User: What chemical problem does this site pose? The target is a Nocardia LtfC/p132/Gp6 beta-sandwich domain-containing protein, and the binder is a nanobody.

Target: MVDYLGYRPNKSTIILSRSAAFTQRFEVTGTPLPNGTTSWIDIYDSDDELLTTWTATTISGTVVDYLIEPQHTEDVAVRTHANYNLYLNYPGTRLPYCWFRGPIVRE

Starting nanobody: QVQLVESGGGLVQAEGSLRLSCLVSGDTISLASLGWYRQAPGKQREFVARINPAGITYYADSVRGRFTISKDNSKKTLYLQMGSLQPEDTAVYYCRLFYLRSYWGQGTQVTVSS

The predicted pose of the binder on its target:
Amino acid sequence: MVDYLGYRPNKSTIILSRSAAFTQRFEVTGTPLPNGTTSWIDIYDSDDELLTTWTATTISGTVVDYLIEPQHTEDVAVRTHANYNLYLNYPGTRLPYCWFRGPIVRE
Amino acid sequence: QVQLVESGGGLVQAEGSLRLSCLVSGDTISLASLGWYRQAPGKQREFVARINPAGITYYADSVRGRFTISKDNSKKTLYLQMGSLQPEDTAVYYCRLFYLRSYWGQGTQVTVSS
């Protein structure tokens, strides 16, 4: 996946349940992520205004983990028509890769 | 809890320069997206500039080339360097931080005289 920089992002829906955390593991294939790699999720409303940013909890090896506690997922879950872009950025670059993107929906 | 304290506003002549600062409490500045917004009298608050966790900057068209957003994680401070100021830049400038939710500063007044 990392070898295809500039390709279209993986389209996926984030589903937020009432009073639940967002927990998700993302994994690259191939070479482990260098130390200093960052990852974040920008969350937008229907007017494309940035609502907030969620930052990866752990990045190690080939794995990027998110754990966002319920009080923070609820702040997003009450919004209708939210969207997200999830980025991965290697250390020393200013070339973030949009790894995933899509709608955020509430169950 | 995040607190944002702006400083550096004031009165400046047209074509002058001014540097705004925003002190960010806690250890969130390196993890957050941060930005500057402004509100002129009688107008809606508008986006000015943003910097994301990777250090990538975005600017409103009206300020591109004249303003520079930057941050210093070690000093926990967001900056807005404003150059070639015009009377139309007169507004209250607000620092904003995006980390799990959105936070606003109290604002600092910038007045540009002709």

Expert: The site mixes threonine-rich strands with exposed leucine and tryptophan side chains, so a binder must satisfy polar groups while covering greasy ones. All structures and binding effects here are computed predictions, not measurements. Numbering is sequential along each chain, not by an antibody scheme.

User: Each candidate carries one binder mutation and is compared with the parent, the best design so far. What does Asn52 to Phe do in CDR2?

Expert: It is predicted to weaken binding. Asn52 only grazes target Trp40, and the Phe candidate has no reliable pose, so contacts cannot explain the loss.

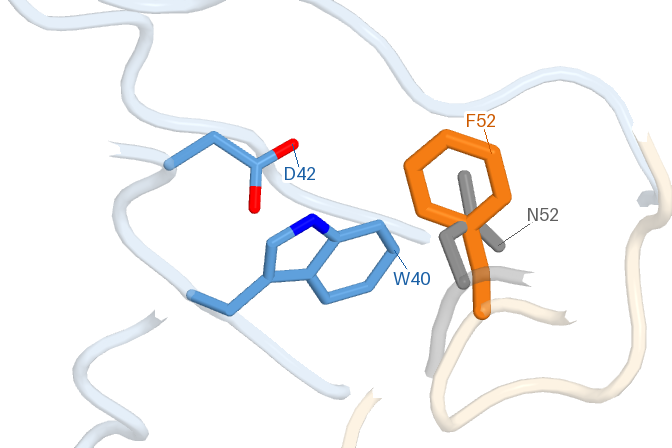
Asn52 to Phe near target Trp40 and Asp42, with the old side chain gray, the new one orange and target residues blue. Here and below, any dashes link polar atoms that lie close in one sampled model; the text follows the consensus of the predictions, so the two can differ.

User: And Pro53 to Phe, next door?

Expert: Predicted affinity is lower. Pro53 rests against target Trp40, whereas Phe leaves the placement uncertain. The aromatic ring may be too bulky.

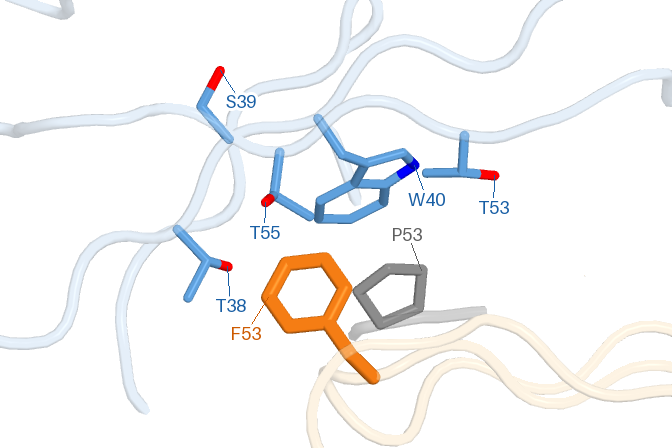
Pro53 to Phe, with target Thr38, Trp40, Thr53 and Thr55.

User: What about Pro53 to Ile?

Expert: This is a better predicted binder and becomes the parent. Like proline, Ile lies against target Trp40. Its branched aliphatic chain may fit the indole more closely without the bulk of Phe.

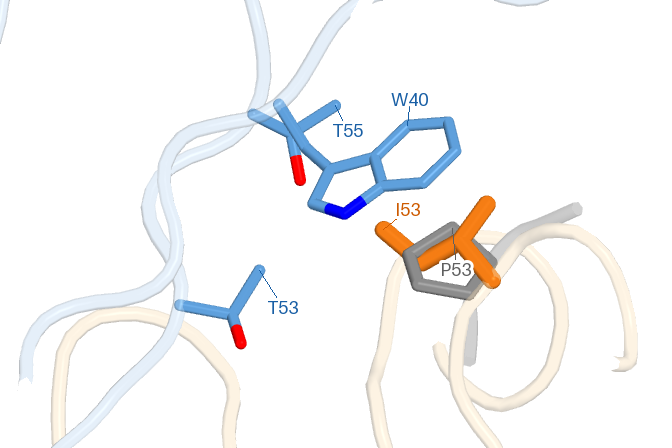
Pro53 to Ile, with target Trp40, Thr53 and Thr55.

User: How does Leu31 to Ile fare in CDR1?

Expert: Predicted affinity is essentially unchanged, so Leu stays. Both residues hydrogen-bond to target Thr55 through their backbone, which probably makes side-chain shape secondary.

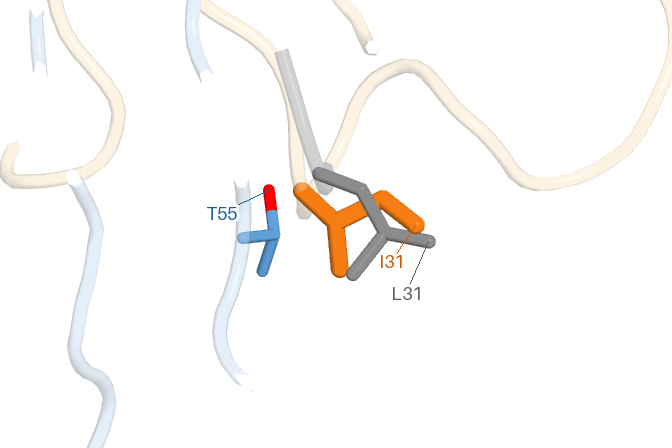
Leu31 to Ile, with target Thr55.

User: And Arg101 to Val in CDR3?

Expert: Predicted affinity increases, and Val101 is carried forward. It keeps arginine's backbone hydrogen bond to target Thr52 and adds contact with His72 on a target helix. The backbone of binder Leu100 also gains a bond to target Trp54. A compact side chain may let the loop settle closer.

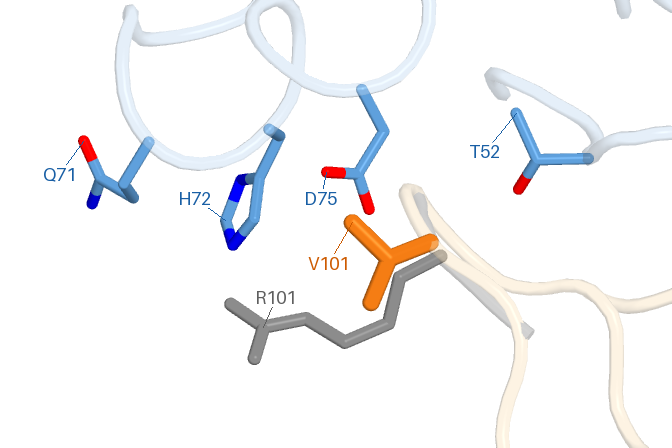
Arg101 to Val, with target Thr52, Gln71, His72 and Asp75.

User: What happens with Tyr99 to Asn?

Expert: It is a predicted loss. Tyr99 only brushes target Thr52 and Thr53, and Asn does likewise while also skimming Thr55. Binder Leu100 gains contact with target Ile68, but binder Leu31 loses its bond to target Thr55. The ring may help position the neighbouring loops.

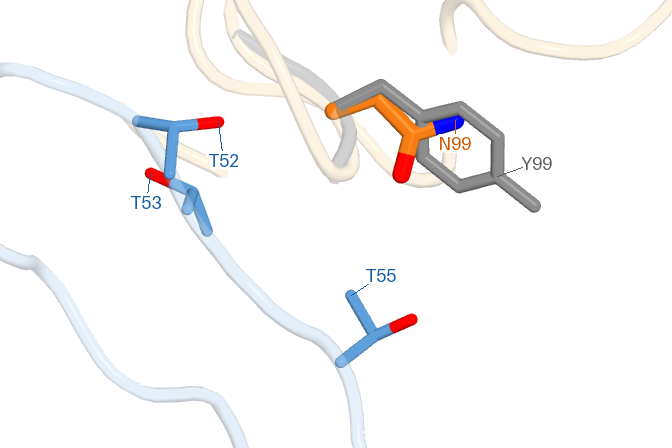
Tyr99 to Asn, with target Thr52, Thr53 and Thr55.

User: What about Arg96 to Phe, at the base of CDR3?

Expert: Predicted affinity decreases sharply. Arg96 has only marginal contact with target Leu50 and Leu51, yet with Phe no dependable pose emerges. So little contact does not account for so large an effect.

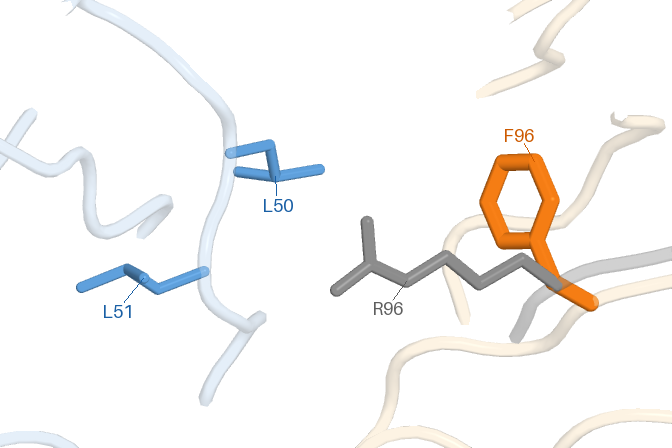
Arg96 to Phe, with target Leu50 and Leu51.

User: And Phe98 to Ser?

Expert: This is a much poorer predicted binder. Phe98 covers target Leu50, Leu51 and Thr52, where a loop runs into a strand. The Ser candidate cannot be placed confidently, plausibly because a small polar group leaves that hydrophobic patch bare.

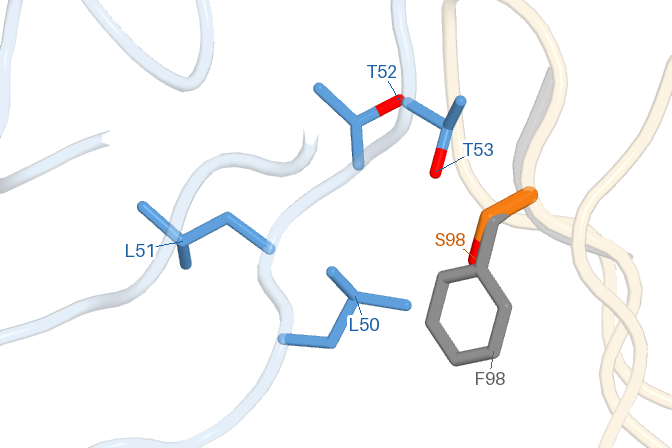
Phe98 to Ser, with target Leu50, Leu51, Thr52 and Thr53.

User: What does Ser33 to Pro do in CDR1?

Expert: It is predicted to weaken binding greatly. Serine's hydrogen bond to target Thr53 gives way to packing against target Leu50 and Thr53. Binder Phe98 gains a backbone bond to target Thr53, but three binder contacts vanish: Ile56 with target Arg94, Phe98 with target Leu51, and Leu100 with target Trp54. Rigid proline may shift the whole interface.

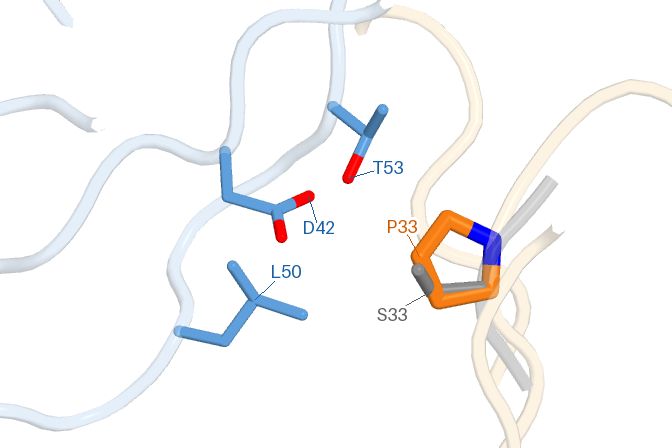
Ser33 to Pro, with target Asp42, Leu50 and Thr53.

User: How about Arg96 to Val?

Expert: Predicted affinity is lower. Arginine's faint contact with the target's two leucines disappears, and Val makes no consistent replacement. Since Phe also loses, arginine's charge or its support of CDR3 may matter.

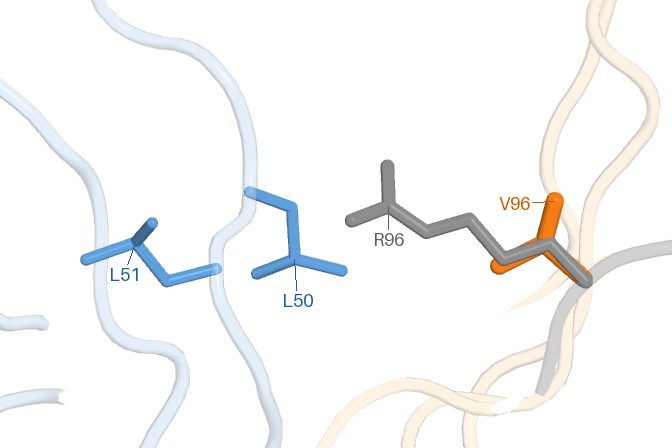
Arg96 to Val, with target Leu50 and Leu51.

User: And Leu100 to Gln?

Expert: It is a predicted gain, giving a new parent. Gln keeps leucine's backbone bonds to target Thr52, Thr53 and Trp54, along with the contact on target His72. Its amide adds a hydrogen bond to the backbone of target Thr55, a likely source of the gain because leucine's side chain cannot make one. Binder Tyr99 now leans on target Thr55, although binder Ser33 loses its bond to target Thr53.

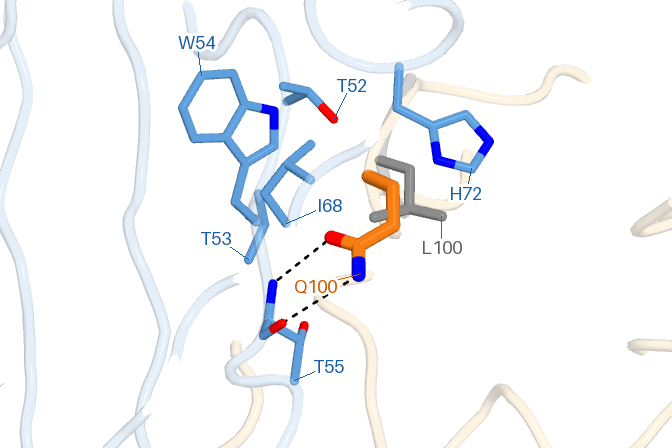
Leu100 to Gln, with target Thr52 through Thr55, Ile68 and His72.

User: What about Asn52 to Leu?

Expert: Predicted affinity is far lower. Leu trades a glancing contact with target Trp40 for equally faint ones with target Asp42, Tyr44 and Leu50. Binder Ser33 and Ile53 pick up target Thr53, but binder Ile56 leaves target Pro96. With both hydrophobic replacements losing, the small polar Asn may be shaping CDR2.

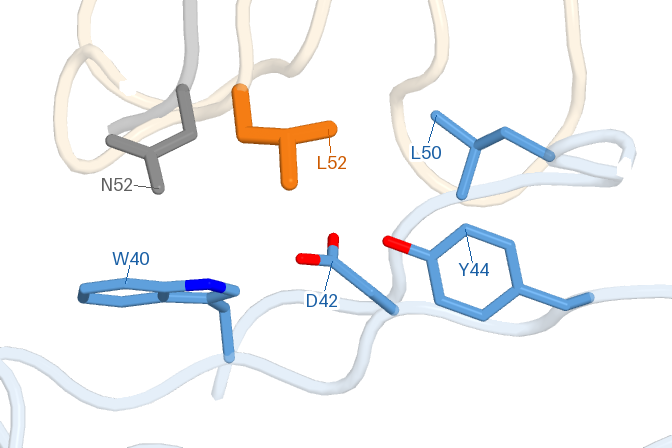
Asn52 to Leu, with target Trp40, Asp42, Tyr44 and Leu50.

User: How does Phe98 to Arg fare?

Expert: Predicted affinity decreases. Arg still lies on target Leu50 and Thr52, and it hydrogen-bonds to the backbone of target Leu50 and Leu51, while binder Gln100 gains packing with target Trp54. However, the packing on target Leu51 is gone. As with Ser, polar groups seem a poor substitute for the ring.

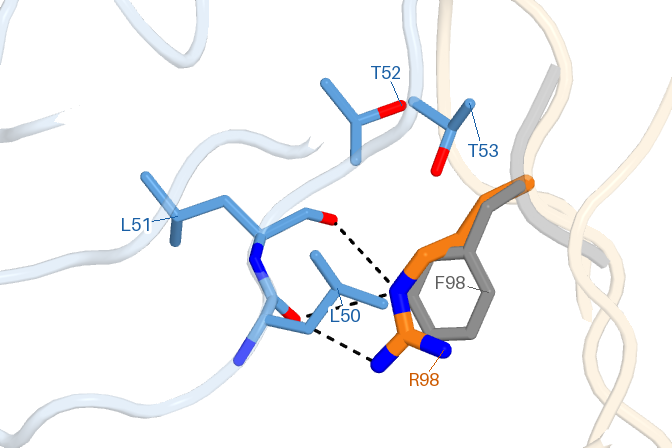
Phe98 to Arg, with target Leu50, Leu51, Thr52 and Thr53.

User: And Ser33 to Arg?

Expert: This is a poorer predicted binder. In this parent, Ser33 only skims target Asp42 and Thr53. Arg forms a salt bridge with target Asp42, bonds to target Tyr44 and touches target Leu50, so the contacts alone do not explain the loss. Confining and desolvating a long charged chain may cost more than they return.

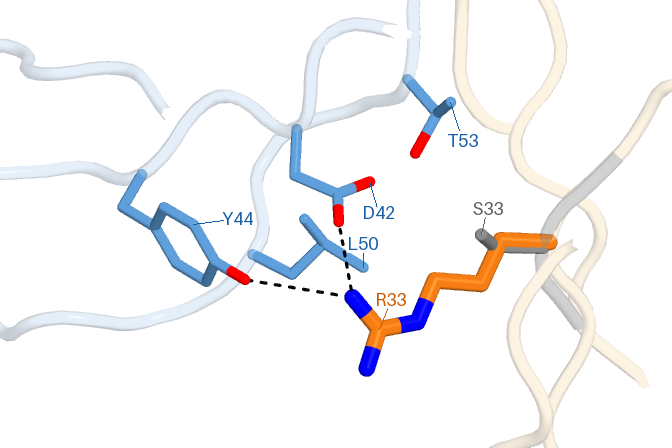
Ser33 to Arg, with target Asp42, Tyr44, Leu50 and Thr53.

User: What does Leu31 to Phe do?

Expert: Predicted affinity holds about level, and the parent stays. The backbone bond to target Thr55 persists, as it does with Ile, again suggesting tolerance for different hydrophobic side chains.

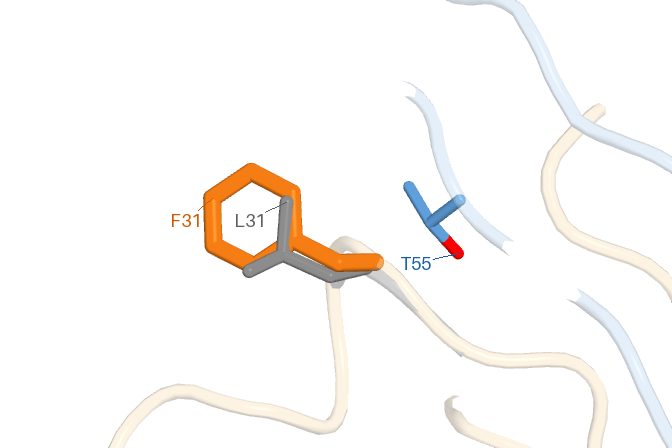
Leu31 to Phe, with target Thr55.

User: What about Ser102 to Tyr in CDR3?

Expert: It is a large predicted loss. Ser102 sits at the fringe of target Leu51 and Thr52, and Tyr yields no trustworthy pose. The ring may crowd the loop's approach to the strand.

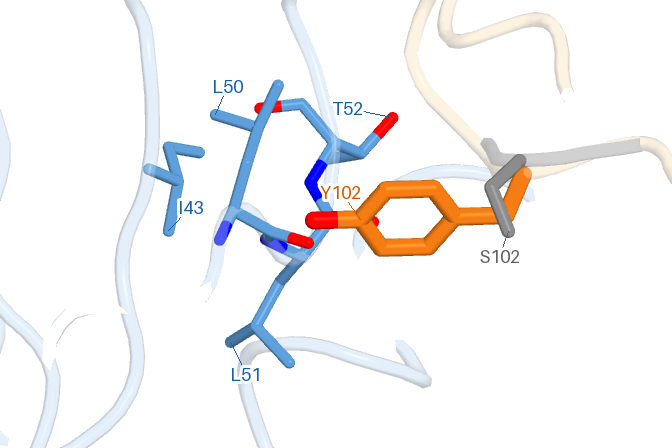
Ser102 to Tyr laid onto the parent's pose, with target Ile43, Leu50, Leu51 and Thr52.

User: And Val101 to Trp?

Expert: It is predicted to weaken binding. Trp keeps the backbone bond to target Thr52, spreads over target Gln71, His72 and Asp75, and hydrogen-bonds to that histidine. Binder Gln100, however, loses its backbone bond to target Trp54. That bond is also missing with Arg101, so large residues here may hold the loop off the strand.

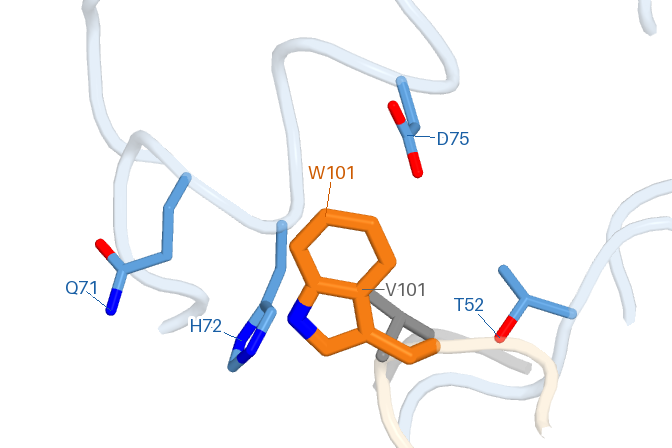
Val101 to Trp, with target Thr52, Gln71, His72 and Asp75.

User: Which design comes out best?

Expert: The one combining Pro53 to Ile, Arg101 to Val and Leu100 to Gln. Its predicted affinity is much higher than the starting nanobody's, though the modelled interface is only moderately confident.

Final nanobody: QVQLVESGGGLVQAEGSLRLSCLVSGDTISLASLGWYRQAPGKQREFVARINIAGITYYADSVRGRFTISKDNSKKTLYLQMGSLQPEDTAVYYCRLFYQVSYWGQGTQVTVSS

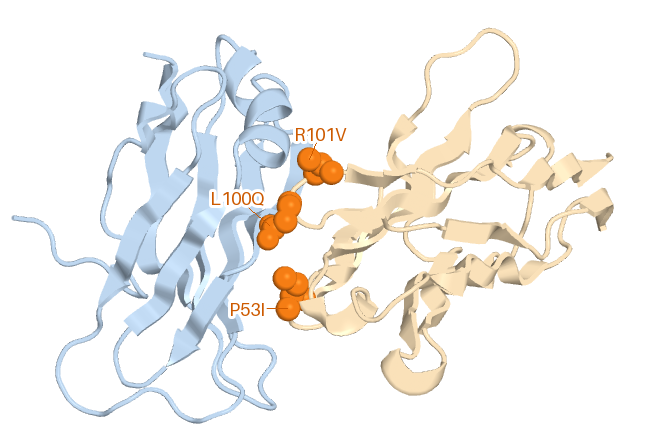
The final complex, with the target pale blue, the binder pale orange and the mutated side chains as orange spheres.

User: So what does this target want from a binder?

Expert: The predictions favor a CDR3 whose backbone pairs with the target strand from Thr52 to Trp54. On the binder, that goes with an aromatic Phe98 over the target's leucines, Tyr99 against target Thr55, a Gln100 amide reaching the target backbone, and a compact Val101 beside target His72.

In CDR2, they favor aliphatic Ile53 against target Thr38 and Trp40, with binder Ala54 through Ile56 meeting the target loop at Arg94 and Pro96. Binder position 31 contributes its backbone and accepts Leu, Ile or Phe.

They also favor keeping binder Ser33, Asn52, Arg96 and Ser102, despite their sparse contacts. Avoid large aromatics at binder positions 53, 101 and 102, hydrophobic replacements at 52 and 96, polar ones at 98, and Pro or Arg at 33. Extra hydrogen bonds or a salt bridge do not by themselves raise predicted affinity.